# Tuning a minibinder against a DUF1572 family protein

The surface this binder covers combines a stretch of helix with the polar loops beside it. The helix offers small alanines and a phenylalanine to lie against, while the loops present arginines, asparagines and an aspartate. The target is a DUF1572 family protein from a Gemmatimonadota bacterium, and the sequence used here may be just one domain of it.

Target sequence: MTVADDFLQASRRFLVDEYPRKIQRAVVGMSEVDLWWRPNDVSNSVGNLLLHLAGNVRQWVVHGLGGRPDVRRRAEEFARNGGLSAAEALTVLRRATDDADAVLAGLDPARLEEDLEIQGLAVRGLDALYHVVEHFSMHTGQILYLAKMRSGTDLGFYVVDEEGKVVDTRW

Starting binder, 70 residues: SEKSKKHKAEMKKILEGALKIIKDENAKEYAEKLYNQFISIEDVSDEIFKQYRGSMKRLVAAALGLTDDI

Co-folded model of the target and the binder:
């Protein structure tokens, strides 16, 4: 098992399992009002962030690494303010991460060393995938924070002991 | 109501400004879609107005290339 194979496998785990499970738990019960709520005119809603994650993943993995056409309508991700329920928005994200996973499952590791141009940026394939994972992590944090702002409820992802050691995961 | 008429008049000005800035045809179409959804609302509260104003502002920002996110 190479480092490249380990990186691909870890990336897939984050994109189709760890981040989506945490997001689903935070989002699935949100009302449409809370889903599309923005703190102010320059901030994204949870709904915006879900569409944005889906668009980024499709553009960078499905198009960039997988070679499919770039069909992203990026501006709409930030402008939308309704018309999707939490379940519908989660489905949009799930379809994007499933399609990205299919690309990564079949990806020749040599692709990670290739020079690509994605969204006007010159990157190597490794940098592209790393961007997708870290970008997803950042917006997962924003989604969780916004969800808690609206619910006032802890998410309870981990149990730790008195020494701070993780003794359970619940996501 | 007078509030709703004021909000709708202001949103029309916002749309007109957005269409002068936005060059992408898909984004222009979406701006018009947002406006048509907004104008169809019978009683426009301050909250509804702010929500659509935010949407238009975000769309214009993306068209100007000013963004925190890619």
């Amino acid at each position: 098992m190479t480092v490249a194979d380990d990186f691909l496998q870890a990336s897939r785990r984050f994109l189709v399992d760890e981040y989506p499970r945490k997001i689903q738990r935070a989002v699935v019960g949100m009302s449409e009002v809370d889903l599309w709520w923005r703190p102010n005119d320059v901030s994204n809603s949870v709904g915006n962030l879900l569409l944005h994650l889906a668009g980024n993943v499709r553009q960078w993995v499905v198009h960039g690494l997988g070679g499919r056409p770039d069909v992203r309508r990026r501006a709409e991700e930030f402008a939308r303010n309704g018309g999707l329920s939490a379940a519908e928005a989660l489905t949009v994200l799930r379809r994007a991460t499933d399609d990205a996973d299919a690309v990564l499952a079949g990806l020749d590791p040599a692709r990670l060393e290739e020079d690509l141009e994605i969204q006007g940026l010159a990157v190597r394939g490794l940098d592209a995938l790393y961007h997708v994972v870290e970008h997803f992590s950042m917006h997962t944090g924003q989604i969780l924070y916004l969800a808690k702002m609206r619910s006032g409820t802890d998410l309870g992802f981990y149990v730790v002991d008195e020494e701070g050691k993780v003794v359970d995961t619940r996501w | 109501s007078e509030k709703s008429k004021k909000h709708k008049a202001e949103m029309k000005k916002i749309l007109e400004g957005a269409l002068k800035i936005i060059k992408d045809e898909n984004a222009k179409e979406y701006a018009e879609k947002l406006y048509n959804q907004f104008i169809s609302i019978e009683d426009v509260s301050d909250e509804i107005f702010k929500q659509y104003r935010g949407s238009m502002k975000r769309l214009v920002a993306a068209a100007l290339g000013l963004t925190d996110d890619i």

All structures and binding outcomes described here come from computational prediction, not from measurement.

In the starting model, the binder's third helix supplies most of the contacts, facing the target around Asp41 to Asn44 and Ala75 to Asn81. Its second helix lies along one edge, and its C-terminal tail reaches toward target His131. Each variant is compared with the baseline, the best design up to that point.

## Y30F

Y30F, in the binder's second helix, is predicted to be tolerated, and the baseline stays as it is. Tyr30 rests against target Glu76, Ala79 and Arg80, and phenylalanine keeps all of these neighbours. The ring appears to make the contact, with little help from the hydroxyl.

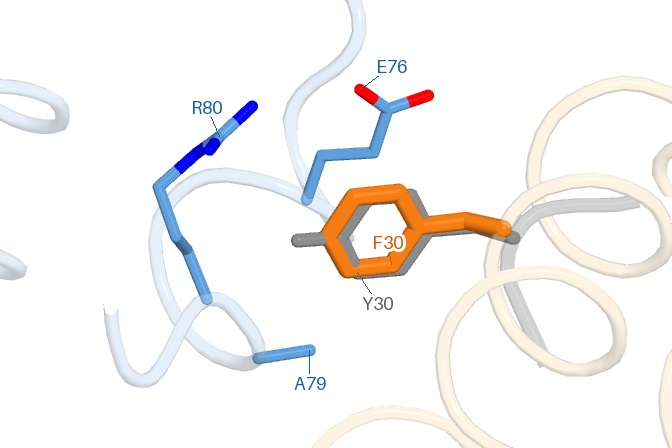
Y30F near target Glu76, Ala79 and Arg80, with the old side chain in gray, the new one in orange and target residues in blue. Each close-up shows one of several predicted models, with close polar atoms joined by dashes; the text goes by what most predictions agree on, which may be fewer bonds.

## K57L

K57L, in the third helix, leaves predicted binding about the same and is not kept. Binder Lys57 leans against target Asp41, whereas leucine finds no lasting partner. Binder Tyr30 also slips away from target Arg80. Although lysine beside aspartate looks like a useful pairing, this one seems to contribute little.

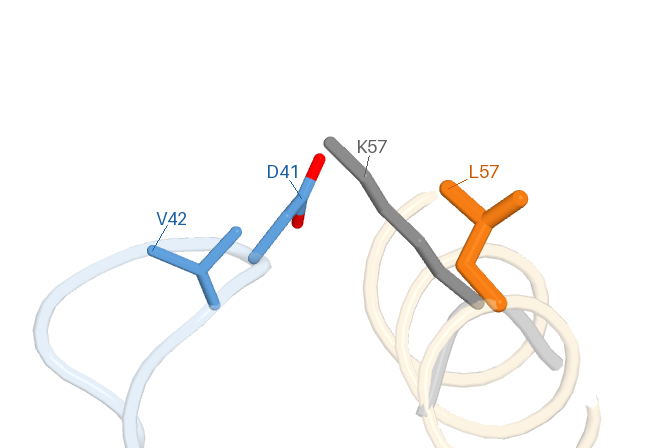
K57L with target Asp41 and Val42.

## N26T

N26T, in the second helix, is inferior by the score and is dropped. Binder Asn26 only grazes target Arg73 and Glu76. Threonine settles against Arg73, and binder Lys57 picks up target Val42, so the contacts do not explain the decline. Threonine's branched side chain might suit the local backbone less well.

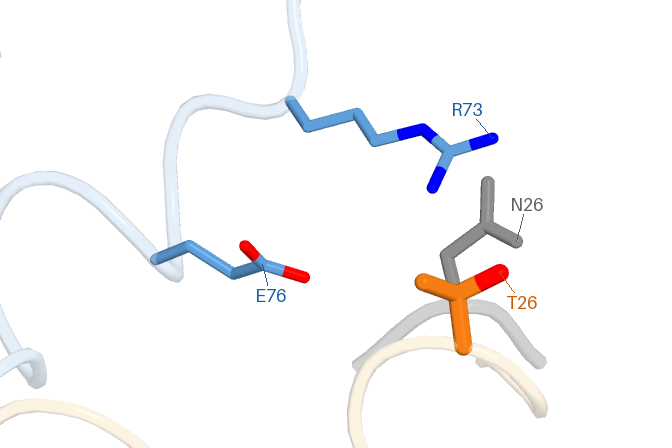
N26T with target Arg73 and Glu76.

## L34Y

With L34Y, also in the second helix, predicted binding is essentially unchanged, so leucine stays. Binder Leu34 sits just at the reach of target Ala79 and Asn81, and tyrosine engages both, along with Arg80.

The neighbours rearrange too. Binder Tyr30 gains a hydrogen bond to target Glu76 but leaves Ala79 and Arg80. Binder Glu47 and Gln51 reach target Trp37, while Gln51 loses its bond to the backbone of target Asn81. The gains and losses plausibly cancel.

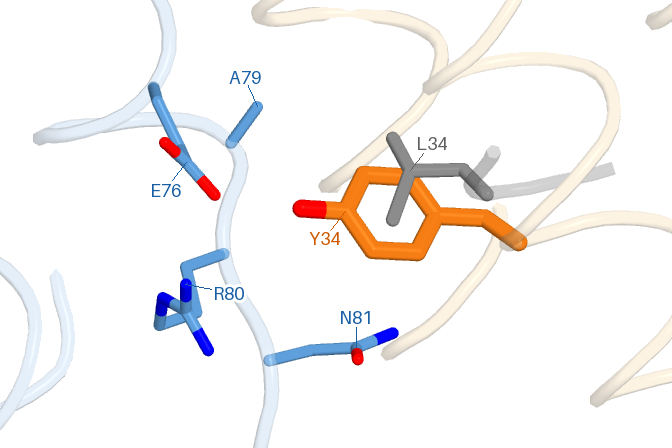
L34Y with target Glu76, Ala79, Arg80 and Asn81.

## Y52F

Y52F, in the third helix, is neutral by the score and is not adopted. Binder Tyr52 lies against target Asn81, and phenylalanine does the same. As at binder position 30, the hydroxyl looks dispensable.

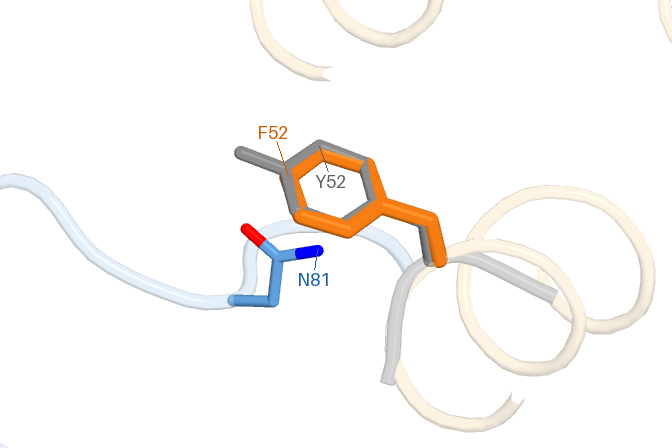
Y52F beside target Asn81.

## I70L

At the binder's C-terminus, I70L is predicted to be tolerated, leaving the baseline in place. Ile70 touches target His131 and uses its backbone to hydrogen bond with target Asn56, Arg72 and Gln119. Leucine keeps these except for the Asn56 bond, and adds side-chain contact with Gln119. Next door, binder Asp69 loses its bond to target Asn44. With so much done by the backbone, either aliphatic shape seems to serve.

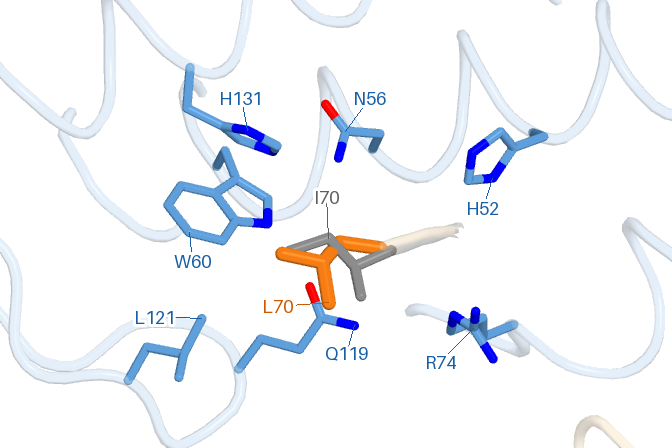
I70L among target His52, Asn56, Trp60, Arg74, Gln119, Leu121 and His131.

## L34F

L34F is predicted to bind worse, and Leu34 is retained. Where leucine skims target Ala79 and Asn81, phenylalanine engages Asn81 alone. The contact between binder Tyr30 and target Arg80 disappears, as does the bond between binder Asp69 and target Asn44. Each of those losses has also occurred in a neutral variant, so neither is a sufficient explanation. Perhaps a ring here disturbs the interface, and phenylalanine lacks the compensating contacts seen with tyrosine.

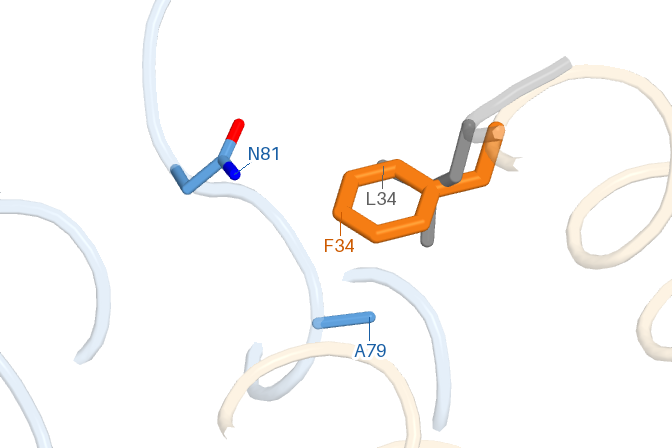
L34F with target Ala79 and Asn81.

## R58V

R58V, in the third helix, is predicted to diminish binding and is set aside. Binder Arg58 lies against target Val42 and Phe78 and hydrogen bonds to Asn44 and the Val42 backbone. Valine holds on to Phe78 only, and binder Asp69 loses both Asn44 and Phe78.

New contacts form elsewhere: binder Lys57 makes a salt bridge with target Asp41, Asp69 bonds to target His135, and Ile70 meets target Trp60. Evidently they do not replace a long side chain that can donate hydrogen bonds into the loop.

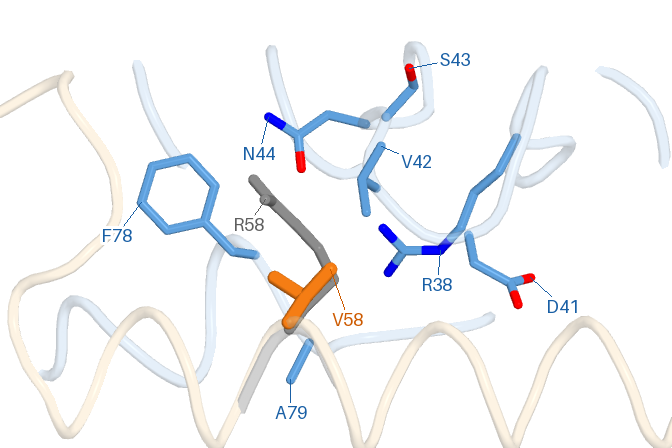
R58V with target Arg38, Asp41, Val42, Ser43, Asn44, Phe78 and Ala79.

## G54R

G54R, a turn earlier in the same helix, makes no appreciable difference to the score and is not carried forward. Binder Gly54 is only marginally in contact with target Arg38 and Asp41. Arginine reaches target Asn40 and forms a salt bridge with Asp41, but binder Arg53 loses its own bridge to that aspartate, and Lys57 loses touch with it too. Binder Ser55 shifts its packing from target Ala79 to Asn81. The new charge seems simply to take over an existing partner.

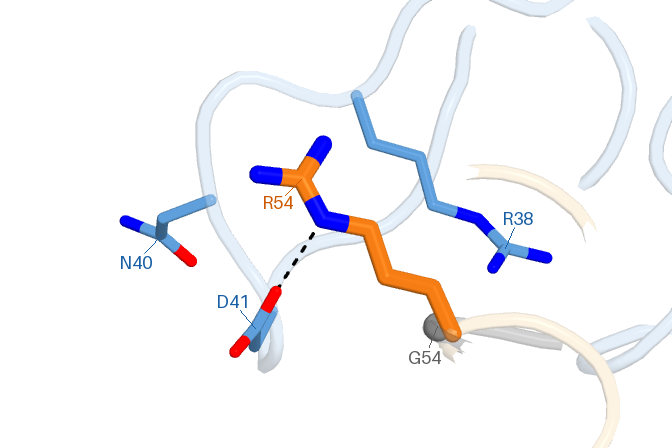
G54R with target Arg38, Asn40 and Asp41.

## R58M

R58M is predicted to destabilize the complex, so arginine remains. Methionine preserves the nonpolar contacts with target Val42 and Phe78 but cannot reproduce arginine's hydrogen bonds to the loop. Binder Gln51, Asp69 and Ile70 also lose bonds, to target Asn81, Asn44 and Asn56 respectively. Since length and packing largely survive, the result points to arginine's polar tip as the missing ingredient.

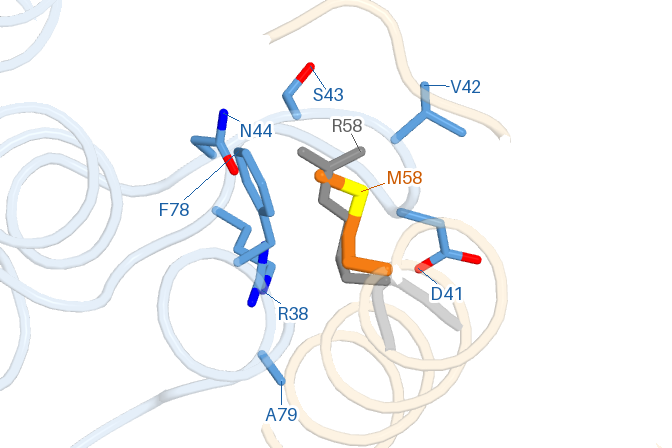
R58M with target Arg38, Asp41, Val42, Ser43, Asn44, Phe78 and Ala79.

## L34W

L34W is predicted to be severely damaging and is discarded. The model can no longer place the binder reliably, so there are no new contacts to interpret. The bulky indole may not fit where leucine approaches target Ala79 and Asn81, though size cannot be the whole story, given that tyrosine is tolerated.

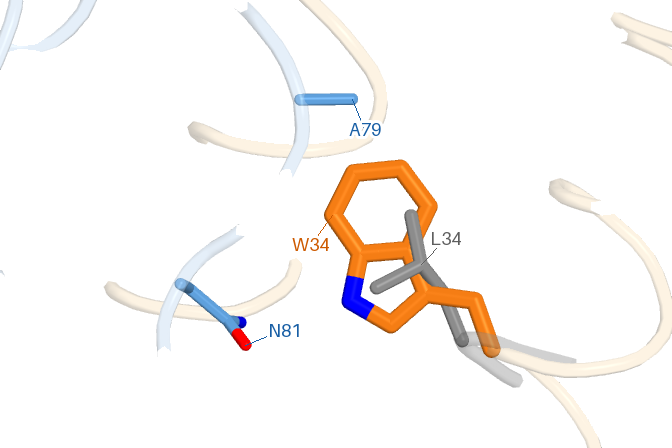
L34W with target Ala79 and Asn81.

## L34M

L34M is predicted to bind about as well as the baseline, which stands. Methionine turns leucine's glancing approach to target Ala79 into a steady contact, with no changes elsewhere. A flexible chain can probably adapt to this spot more easily than a ring, but the added contact brings no evident benefit.

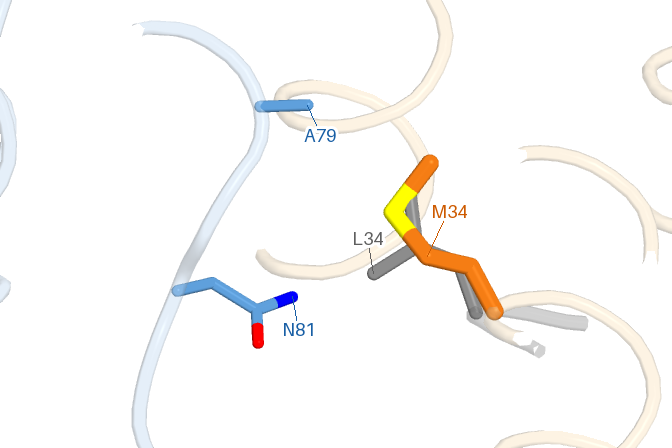
L34M with target Ala79 and Asn81.

## T67N

T67N, in the binder's tail, is predicted to boost binding and becomes the new baseline. Thr67 lies against target Arg74 and hydrogen bonds to it. Asparagine keeps a bond to Arg74 while resting against target Phe78 instead. Binder Ala62 also gains a backbone hydrogen bond to Arg74 and a contact with Phe78. The amide may let the tail and the end of the third helix close more snugly around these two target side chains.

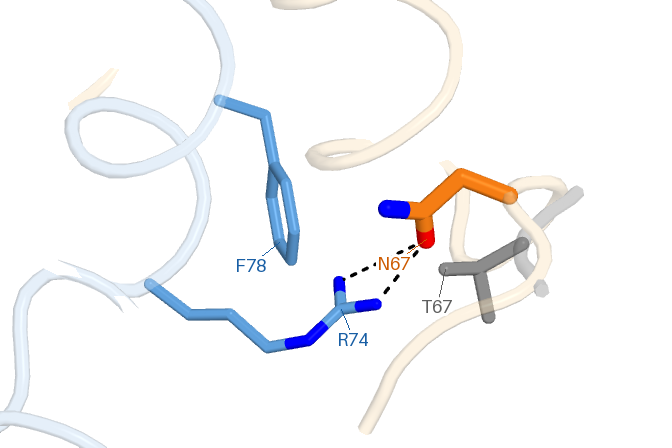
T67N with target Arg74 and Phe78.

## A62R

On the T67N baseline, A62R is predicted to bind far worse and is rejected. Binder Ala62, late in the third helix, nestles against target Ala75 and Phe78, with its backbone bonded to Arg74. Arginine keeps only the Phe78 contact and brings a positive charge close to Arg74. Binder Lys33 also ends up near target Arg80, another pairing of like charges. Repulsion and crowding at a spot that fits a methyl group are the likely causes.

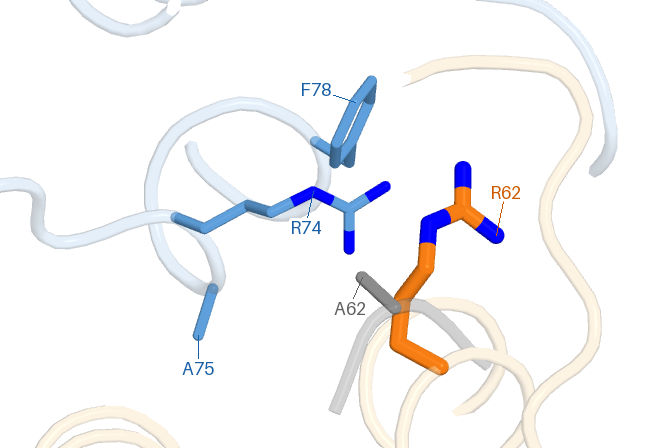
A62R with target Arg74, Ala75 and Phe78.

## G54N

Added to T67N, G54N is superior by the score, and the baseline now carries both substitutions. Asparagine makes steady contact with target Asp41, which glycine only brushes, and no other contact is lost. It may fill a small gap without displacing its neighbours as arginine does. Replacing glycine could also steady the helix, although arginine should share that advantage and gives no net gain.

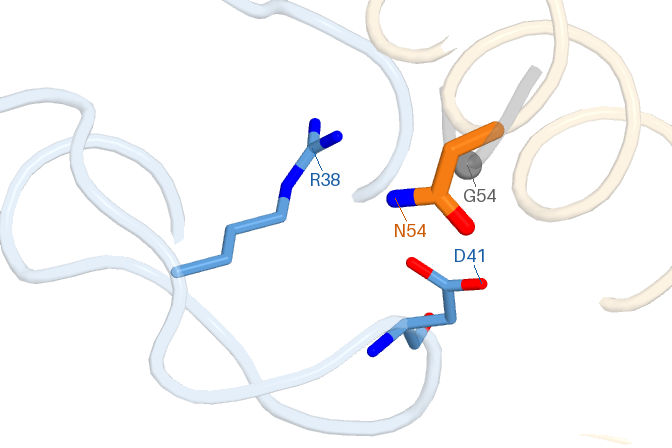
G54N with target Arg38 and Asp41.

## S55Q

S55Q, at the next position along the helix, is predicted to diminish binding and is not kept. Binder Ser55 hydrogen bonds to target Arg38, Asn81 and the backbone of Ala79. Glutamine retains the Asn81 and Ala79 bonds and presses against Asn81, but gives up Arg38. Binder Tyr30 also leaves target Arg80. A short hydroxyl seems better placed to join these closely spaced partners than a longer amide.

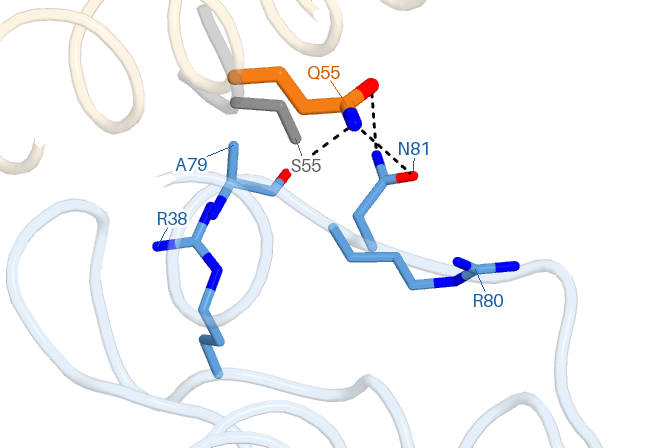
S55Q with target Arg38, Ala79, Arg80 and Asn81.

## R58A

R58A is predicted to destabilize the complex greatly, leaving the baseline unchanged. In this baseline, binder Arg58 hydrogen bonds to target Asn44 and to the backbone of Asp41, Ser43 and Phe78, while lying against Phe78 and Arg38. Alanine keeps only a nonpolar contact with Phe78. Binder Asn67 loses Phe78, and Asp69 loses its bond to target Asn44.

The substitution does remove a positive charge from beside target Arg38, but the hydrogen bonds apparently matter much more. As with valine and methionine, the tail's contacts also suffer, suggesting that Arg58 helps position it.

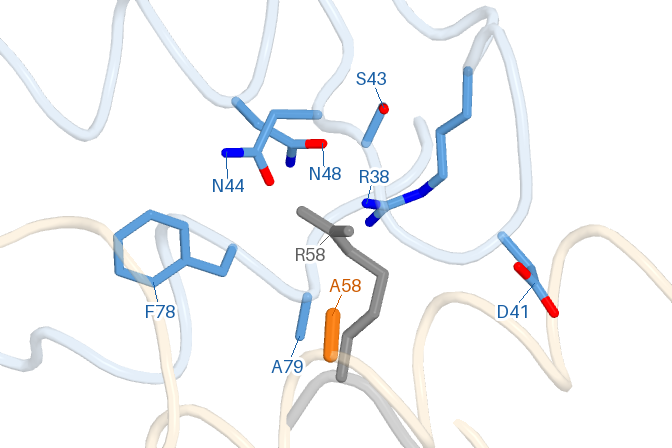
R58A with target Arg38, Asp41, Ser43, Asn44, Asn48, Phe78 and Ala79.

## The resulting design

The best design combines T67N and G54N. It is predicted to bind far better than the starting binder, and its interface is modelled with confidence.

Final binder: SEKSKKHKAEMKKILEGALKIIKDENAKEYAEKLYNQFISIEDVSDEIFKQYRNSMKRLVAAALGLNDDI

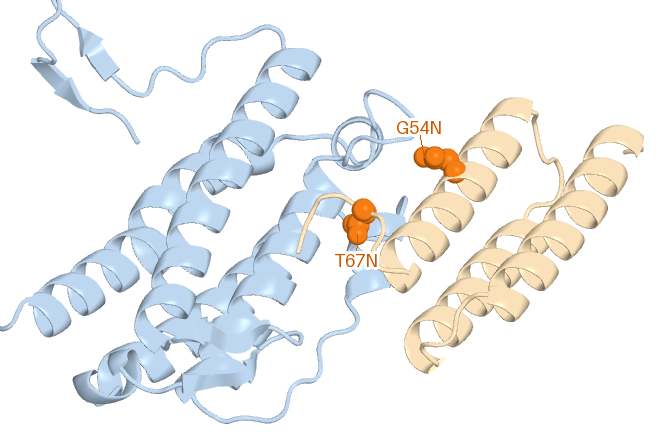
The whole final complex, with the target in pale blue, the binder in pale orange and the side chains that differ from the start as orange spheres.

## What this target wants from a binder

The predictions favor an interface built on the binder's third helix and tail. Position 58 wants arginine, which can lie along target Phe78 and donate hydrogen bonds to the loop from Asp41 to Asn44. Every nonpolar replacement tried there fares worse. Position 55 favors a small serine linking target Arg38, Ala79 and Asn81, and position 62 suits alanine against target Ala75 and Phe78. Asparagine is favored at position 54, beside target Asp41, and at position 67, between target Arg74 and Phe78. Binder Gln51, Leu59 and Asp69 also contribute contacts, but their preferences are untested.

The periphery is more forgiving in the models. Binder positions 30 and 52 accept tyrosine or phenylalanine, position 57 lysine or leucine, and position 70 isoleucine or leucine. Position 34 takes leucine, methionine or tyrosine.

The predictions argue against phenylalanine and especially tryptophan at binder position 34, threonine at 26, glutamine at 55, and a bulky positive side chain at 62, next to target Arg74. They also give no reward for a new salt bridge to target Asp41 that merely replaces an existing one.